An antibody Fv against a Bacillus DNA-binding protein

The starting design is an antibody Fv with no settled position on its target, a DNA-binding protein from Bacillus. Every structure and outcome here is computed, and none comes from a binding measurement.

Target: MMKVLLREDIANRWAVSVERIQELVARDPIFPKPYMILLSEENLYLETDIIAYEMLHVELTRVYIRGRNLRSFL

Starting design: VH: QVQLVQSGAEVKKPGASVKVSCKASGYTFTNSAINWMRQAPGQGLEWMGWILFNAGKTKYADKFQGRVTFTLDTSISTAYMELSRLRSDDTAVYYCARSIFNEPYLDYWGQGTLVTVSS VL: DVVMTQSPLSLPVTLGQPASISCRSSQSLVNSYGDSSLHWYLQKPGQSPQLLIYKASNRASGVPDRFSGSGSGTDFTLKISRVEAEDVGVYYCMQGLHRPPTFGQGTKLEIK

A model of the two together, with the target as the first chain:
Amino acid sequence: MMKVLLREDIANRWAVSVERIQELVARDPIFPKPYMILLSEENLYLETDIIAYEMLHVELTRVYIRGRNLRSFL
Amino acid sequence: QVQLVQSGAEVKKPGASVKVSCKASGYTFTNSAINWMRQAPGQGLEWMGWILFNAGKTKYADKFQGRVTFTLDTSISTAYMELSRLRSDDTAVYYCARSIFNEPYLDYWGQGTLVTVSS
Amino acid sequence: DVVMTQSPLSLPVTLGQPASISCRSSQSLVNSYGDSSLHWYLQKPGQSPQLLIYKASNRASGVPDRFSGSGSGTDFTLKISRVEAEDVGVYYCMQGLHRPPTFGQGTKLEIK
Repeated sequence: MMKVLLREDIANRWAVSVERIQELVARDPIFPKPYMILLSEENLYLETDIIAYEMLHVELTRVYIRGRNLRSFL
Repeated sequence: QVQLVQSGAEVKKPGASVKVSCKASGYTFTNSAINWMRQAPGQGLEWMGWILFNAGKTKYADKFQGRVTFTLDTSISTAYMELSRLRSDDTAVYYCARSIFNEPYLDYWGQGTLVTVSS
Repeated sequence: DVVMTQSPLSLPVTLGQPASISCRSSQSLVNSYGDSSLHWYLQKPGQSPQLLIYKASNRASGVPDRFSGSGSGTDFTLKISRVEAEDVGVYYCMQGLHRPPTFGQGTKLEIK
């Protein structure tokens, strides 16, 4: 089943603010492109794309694990 | 052809709830969002929120948060809007409309459903 | 909420003459891709709204070329080069960038 994430979902996943996600999206040209953009620029991302991004940026997985319940790393 | 067909008009008393359906056909249902708007008699349009078919995610306008619920029955390509604790100023025509992938504007609209709230 | 202000609110026009409708937003509508998230709809009498123009200047499928949109940022214009009887109805602008999406109050176009 395809899972999609809002910016708020990514922020929770990485234990950071939504503002930090917005800064990352603006700064990093390899940040995943939105799967779908809804009204009011509500960006939706594929979880698989976010997982691929995390594999390139191990520091994100360390922050996520430290700040949240343990989830499957993959 | 893309078509959104809504359920028929309803008359409700204050305090009741109403559930309006929106059946989609003529396109791949799972790659879109259904938006809900309303239009009070002789007034303009007001956005109520959206529901995303492939994931069931929703967003509600702050004004309706806590009173409105969007649901899906994907087996019949149908979206539902339920508005609770109705009051007379909820009298309006309610519309569903599609927004498409990466172009967030409302390209196809249902025919509208008149909901009248009166004692 | 972003306020969308239309002018005029009532627009009587002689058949065959041009018409122009203004829409102003209280905030910039330029999105992160450089597009203006301003859309125009026509609600013909007794019908639901239909899309005319998306992203300020793009005609929707099936819309005659006598309809054109222009503008960027906060000031937008819909023009009809030659009004026909089928153009009667209420025209709405909508902004789709800021939460919540908001509509203008409408411009009623009628043949005088």

Binder residues are marked HC (heavy chain) or LC (light chain) and numbered sequentially along each chain. Each variant is built on and compared with the template, the best design so far.

Here HC Y105→F + LC P101→H lowers predicted binding. The edits remove a hydroxyl from CDR-H3 and replace a rigid CDR-L3 proline with a larger, polar ring. Neither design docks reliably, so contacts cannot explain the loss. The starting design remains the template.

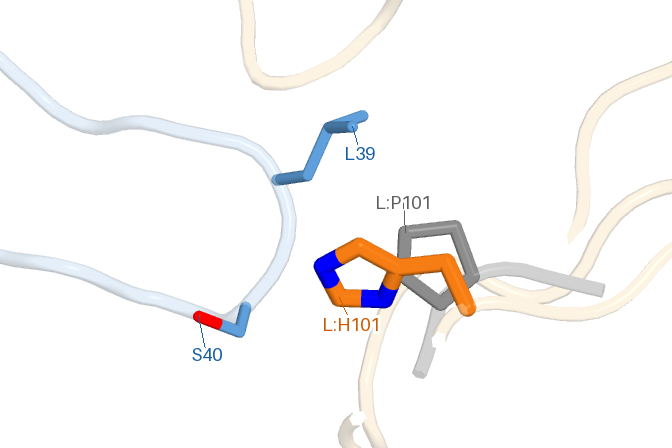
LC P101→H with target L39 and S40, showing the old side chain in gray, the new one in orange and target residues in blue. Here and below, any dashes link polar atoms that lie close in one sampled model; the text follows the consensus of the predictions, so the two can differ.

Predicted binding after HC A33→M + LC P100→Q: reduced. CDR-H1 receives a longer hydrophobic side chain, and CDR-L3 exchanges a proline for a flexible amide. Placement is still too uncertain to suggest a cause, and both edits are dropped.

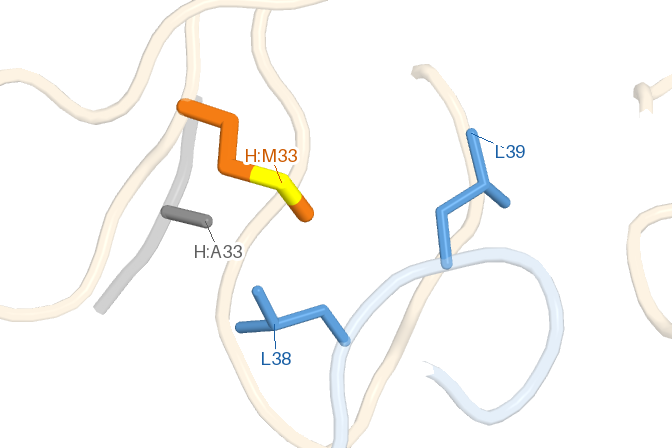
HC A33→M with target L38 and L39.

The HC K57→R + HC P104→Q variant looks like a wash in the prediction. It keeps a positive charge in CDR-H2 and removes a backbone constraint from CDR-H3, but finds no definite site. The template stands.

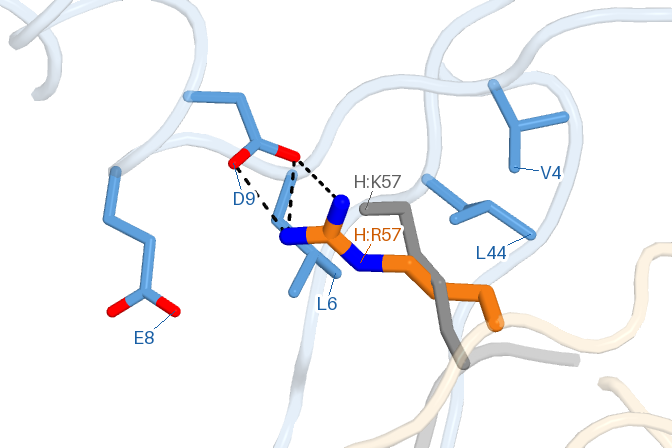
HC K57→R with target V4, L6, E8, D9 and L44.

The outcome of LC L97→R for modelled engagement is an improvement. The Fv now takes a defined position, with the new CDR-L3 arginine forming a salt bridge to target E41. Leucine cannot pair with a carboxylate, so the added charge plausibly anchors the binder on this acidic stretch of strand. This variant becomes the template.

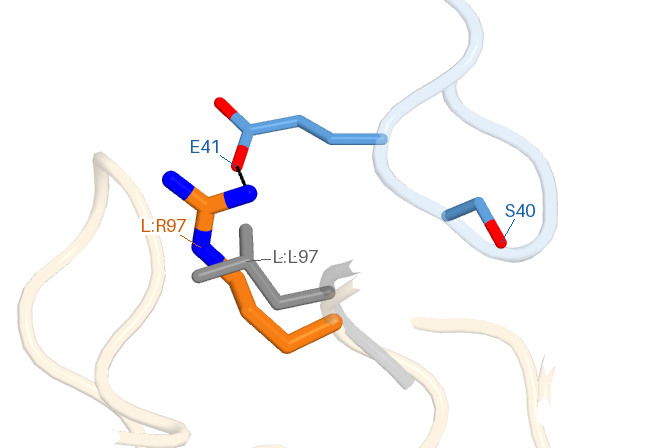
LC L97→R with target S40 and E41.

In CDR-H3 and CDR-L3, HC N102→S + LC P101→G greatly weakens predicted binding. In the template, HC N102 hydrogen-bonds to the backbone of target I37, and LC P101 rests against target L39. Serine may be too short for that bond, while glycine gives up proline's surface and rigidity. The defined placement disappears, and neither edit is kept.

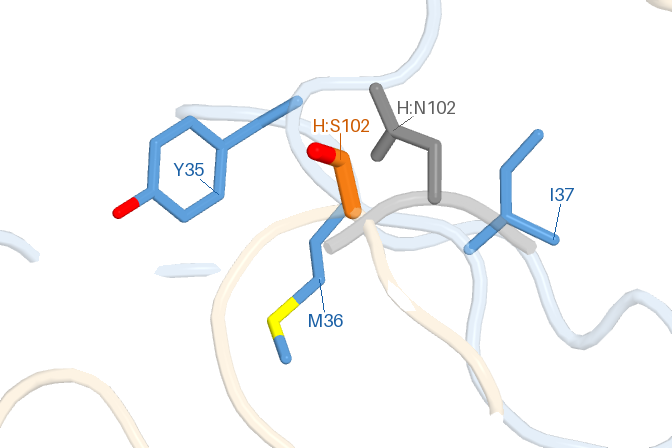
HC N102→S with target Y35, M36 and I37.

Here HC N102→G + LC R99→V lowers predicted binding sharply, and docking again becomes uncertain. Glycine removes the amide that bonds to target I37, whereas LC R99 only grazes target S40 and E42 in the template. Another large loss involving HC N102 suggests that its amide matters, although neither variant isolates it. The template stays.

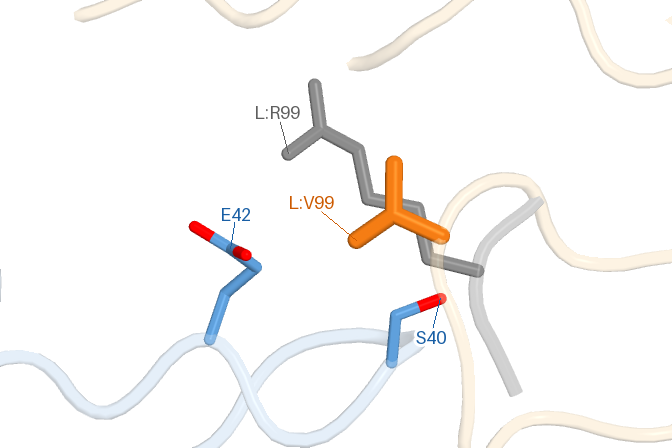
LC R99→V with target S40 and E42.

Predicted binding after HC N31→R + HC N54→S: improved. In CDR-H1, HC N31 hydrogen-bonds to target Y35 and contacts target M36; the arginine instead lies against that tyrosine, whose ring suits a long, cationic neighbour. HC 54 skims target M1, M2 and Y35 both before and after, and HC W50 loses contact with target E42. These changes do not clearly explain the gain. Both edits enter the template.

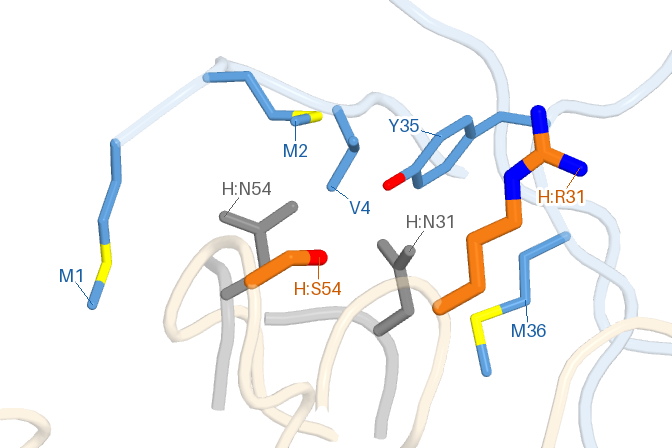
HC N31→R + HC N54→S with target M1, M2, V4, Y35 and M36.

The HC S54→V + HC P104→M variant looks like a step backward in modelled binding. The valine only brushes target M1. HC P104 sits on target L38 and L39, while the methionine reaches target I37, L39 and E41. Elsewhere, HC W50 regains target E42, HC L52 meets target L38, and HC N102 bonds backbone to backbone with target I37, but HC L106 leaves target L39. Despite the new contacts, losing proline may unsettle the fit of CDR-H3. The pair is dropped.

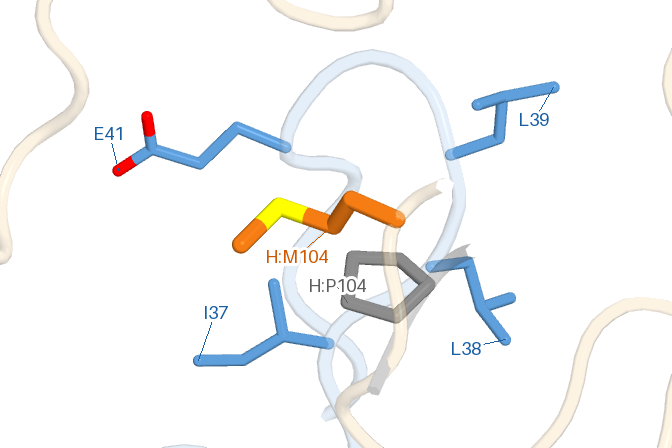
HC P104→M with target I37, L38, L39 and E41.

The outcome of HC S54→I for predicted engagement is essentially no change. Isoleucine turns a glancing contact into packing against target M2, and HC L52 gains target L38, while HC P104 loses target L39. Tolerance of a branched hydrophobe here hints that the methionine is the costlier edit in the previous variant. The template keeps serine.

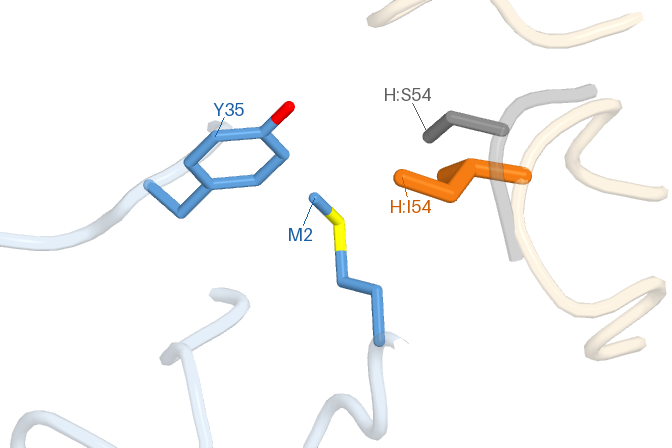
HC S54→I with target M2 and Y35.

In CDR-H3 and CDR-L1, HC F101→E + LC S36→N strengthens predicted binding. The phenylalanine lies against target Y35 and M36; with glutamate, the main chain at that position hydrogen-bonds to the main chain of target I37. Removing the ring may let the loop align with the strand, since no salt bridge appears for the new charge. LC 36 has no lasting target contact in either form, though an indirect effect is possible. HC R31 also gains a bond to the backbone of target Y35, and LC Y33 now contacts target E41 and hydrogen-bonds to target N43. Both edits are carried forward.

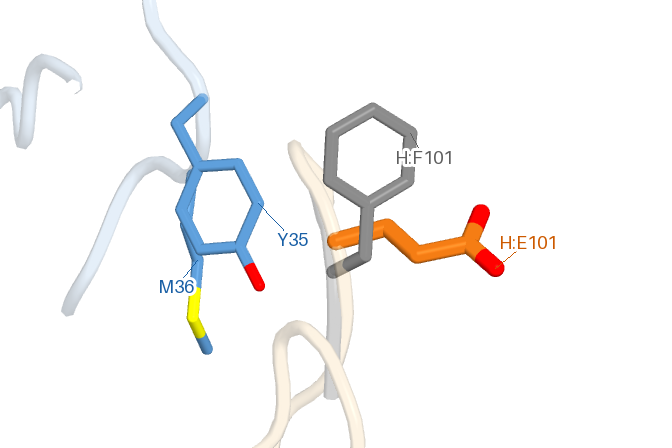
HC F101→E with target Y35 and M36.

Here LC S32→G + LC R99→K lowers predicted binding. Glycine keeps the CDR-L1 backbone bond to target E41 but lacks the hydroxyl that also holds it. LC R99, which by now forms salt bridges with target E8 and E42, gives way to a lysine that keeps the bridge to target E42 and packs against it and target S40. LC Y33 loses target E41 and N43. A thinner polar network probably accounts for the decline, and the template is retained.

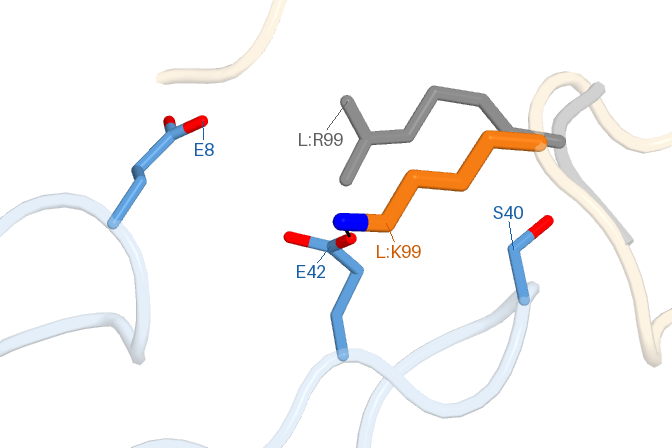
LC R99→K with target E8, S40 and E42.

Predicted binding after HC R31→W + HC W50→A: greatly reduced, with no reliable placement left. In the template, HC R31 lies against target Y35 and bonds to its backbone, while HC W50 covers target L6 and L38. Alanine cannot cover those leucines, and a rigid tryptophan may not reproduce arginine's reach. Either edit could be responsible, and both are discarded.

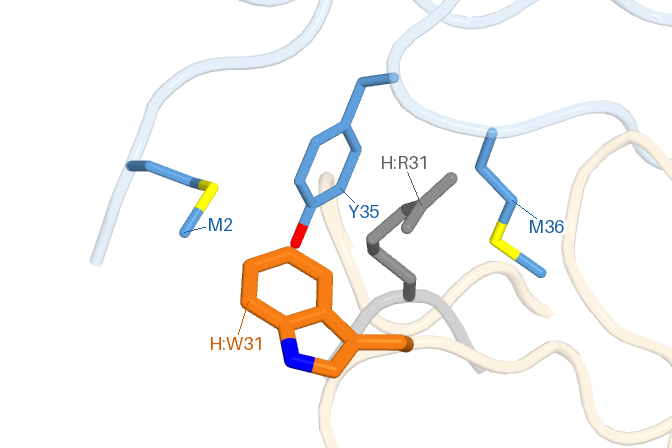
HC R31→W with target M2, Y35 and M36, the variant overlaid on the template's pose.

The HC L52→V + LC R99→S variant looks like an improvement in predicted binding. Valine keeps leucine's contacts with target M36 and L44 and adds target L38. Nearby, HC S54 hydrogen-bonds to target Y35, and HC A55 and HC K57 reach target V4, as though the shorter side chain lets CDR-H2 settle closer. LC S99 merely grazes target S40, giving up the salt bridges to target E8 and E42. HC K59 also loses its bridge to target E8, and LC Y33 releases target E41 and N43. Better packing may outweigh these losses, though the edits are not tested apart. Both join the template.

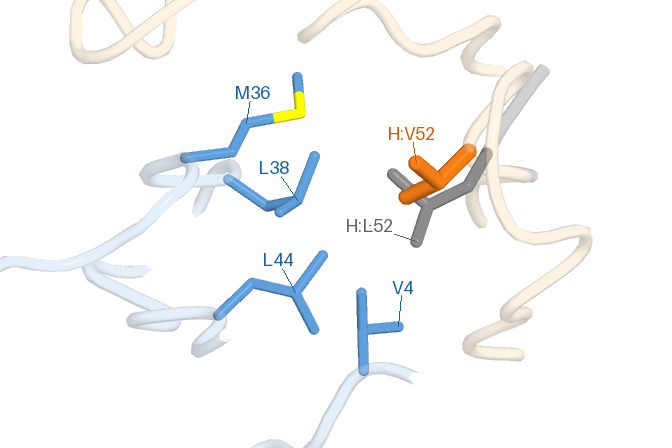
HC L52→V with target V4, M36, L38 and L44.

The outcome of HC T30→S + HC L106→I for modelled engagement is a loss. HC 30 gives up its faint contact with target Y35, while HC 106 stays against target L39. The larger changes are indirect: HC R31 gains packing with target M36 but loses its hydrogen bonds to target Y35, and HC E101 loses its backbone bond to target I37. Even conservative edits can apparently shift the loops out of line with the strand. Neither is kept.

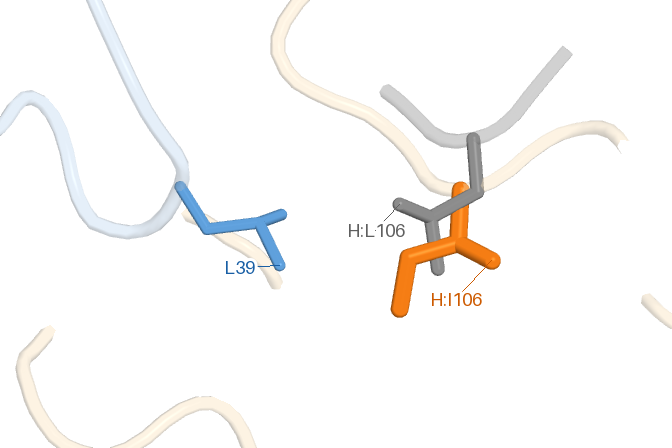
HC L106→I with target L39.

In CDR-H3, HC P104→V weakens predicted binding. Proline now spans target I37, L38 and L39, whereas valine misses target L38, and LC M94 loses its contact with target L39. As this edit stands alone, it suggests that the docked loop depends on proline's compact ring and fixed backbone more than on hydrophobicity in general. The template keeps proline.

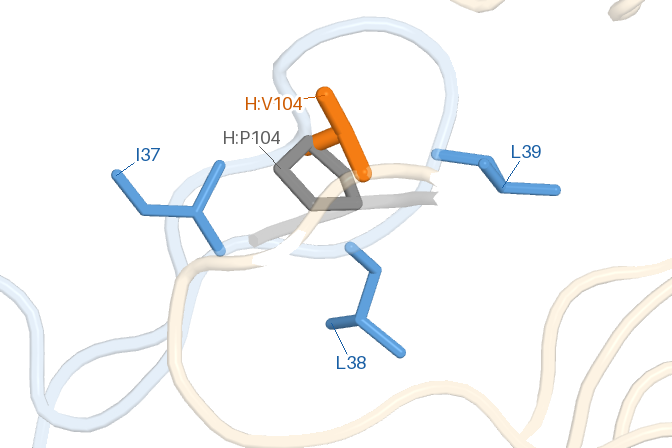
HC P104→V with target I37, L38 and L39.

The best design overall carries HC N31→R + HC L52→V + HC N54→S + HC F101→E + LC S36→N + LC L97→R + LC R99→S. It is predicted to bind far better than the starting design, through a confidently modelled interface.

Final design: VH: QVQLVQSGAEVKKPGASVKVSCKASGYTFTRSAINWMRQAPGQGLEWMGWIVFSAGKTKYADKFQGRVTFTLDTSISTAYMELSRLRSDDTAVYYCARSIENEPYLDYWGQGTLVTVSS VL: DVVMTQSPLSLPVTLGQPASISCRSSQSLVNSYGDNSLHWYLQKPGQSPQLLIYKASNRASGVPDRFSGSGSGTDFTLKISRVEAEDVGVYYCMQGRHSPPTFGQGTKLEIK

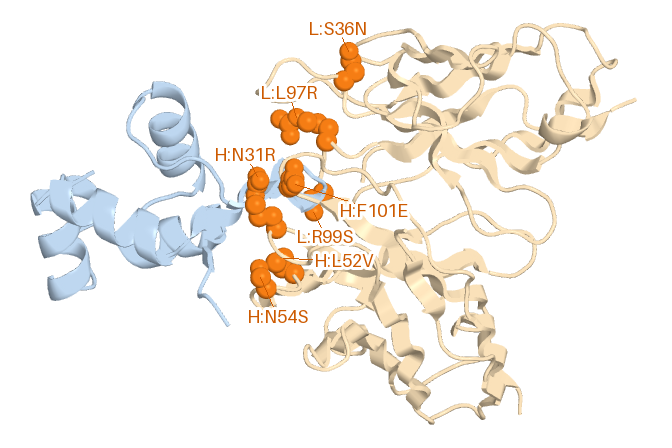
The final complex, with the target in pale blue, the binder in pale orange and side chains that differ from the start as orange spheres.

The predictions favor a binder that follows the target from Y35 to E42, bonding to its backbone and covering its hydrophobic side chains. HC R31 holds target Y35, the HC E101 backbone and HC N102 amide hold target I37, and the backbones of LC G96 and LC H98 hold target S40. A large aromatic at HC 50 covers target L6 and L38, and a compact valine at HC 52 fits among target M36, L38 and L44. HC P104, HC L106, LC M94 and LC P101 surround target L39.

They also favor well-placed positive charge. Arginine at LC 97 is the clearest case, pairing with target E41 alongside the hydroxyl of LC S32, while HC K57 and HC K59 meet target D9 and E42. The charge at LC 99 appears dispensable, at least with valine at HC 52, and HC 54 accepts serine or isoleucine where tested.

The predictions argue directly against valine in place of HC P104. On the less direct evidence of paired edits, they discourage methionine there, shortening HC N102 or HC W50, putting tryptophan at HC 31, replacing LC P101, stripping the LC S32 hydroxyl, and making small changes that disturb the backbone bonds along the target strand.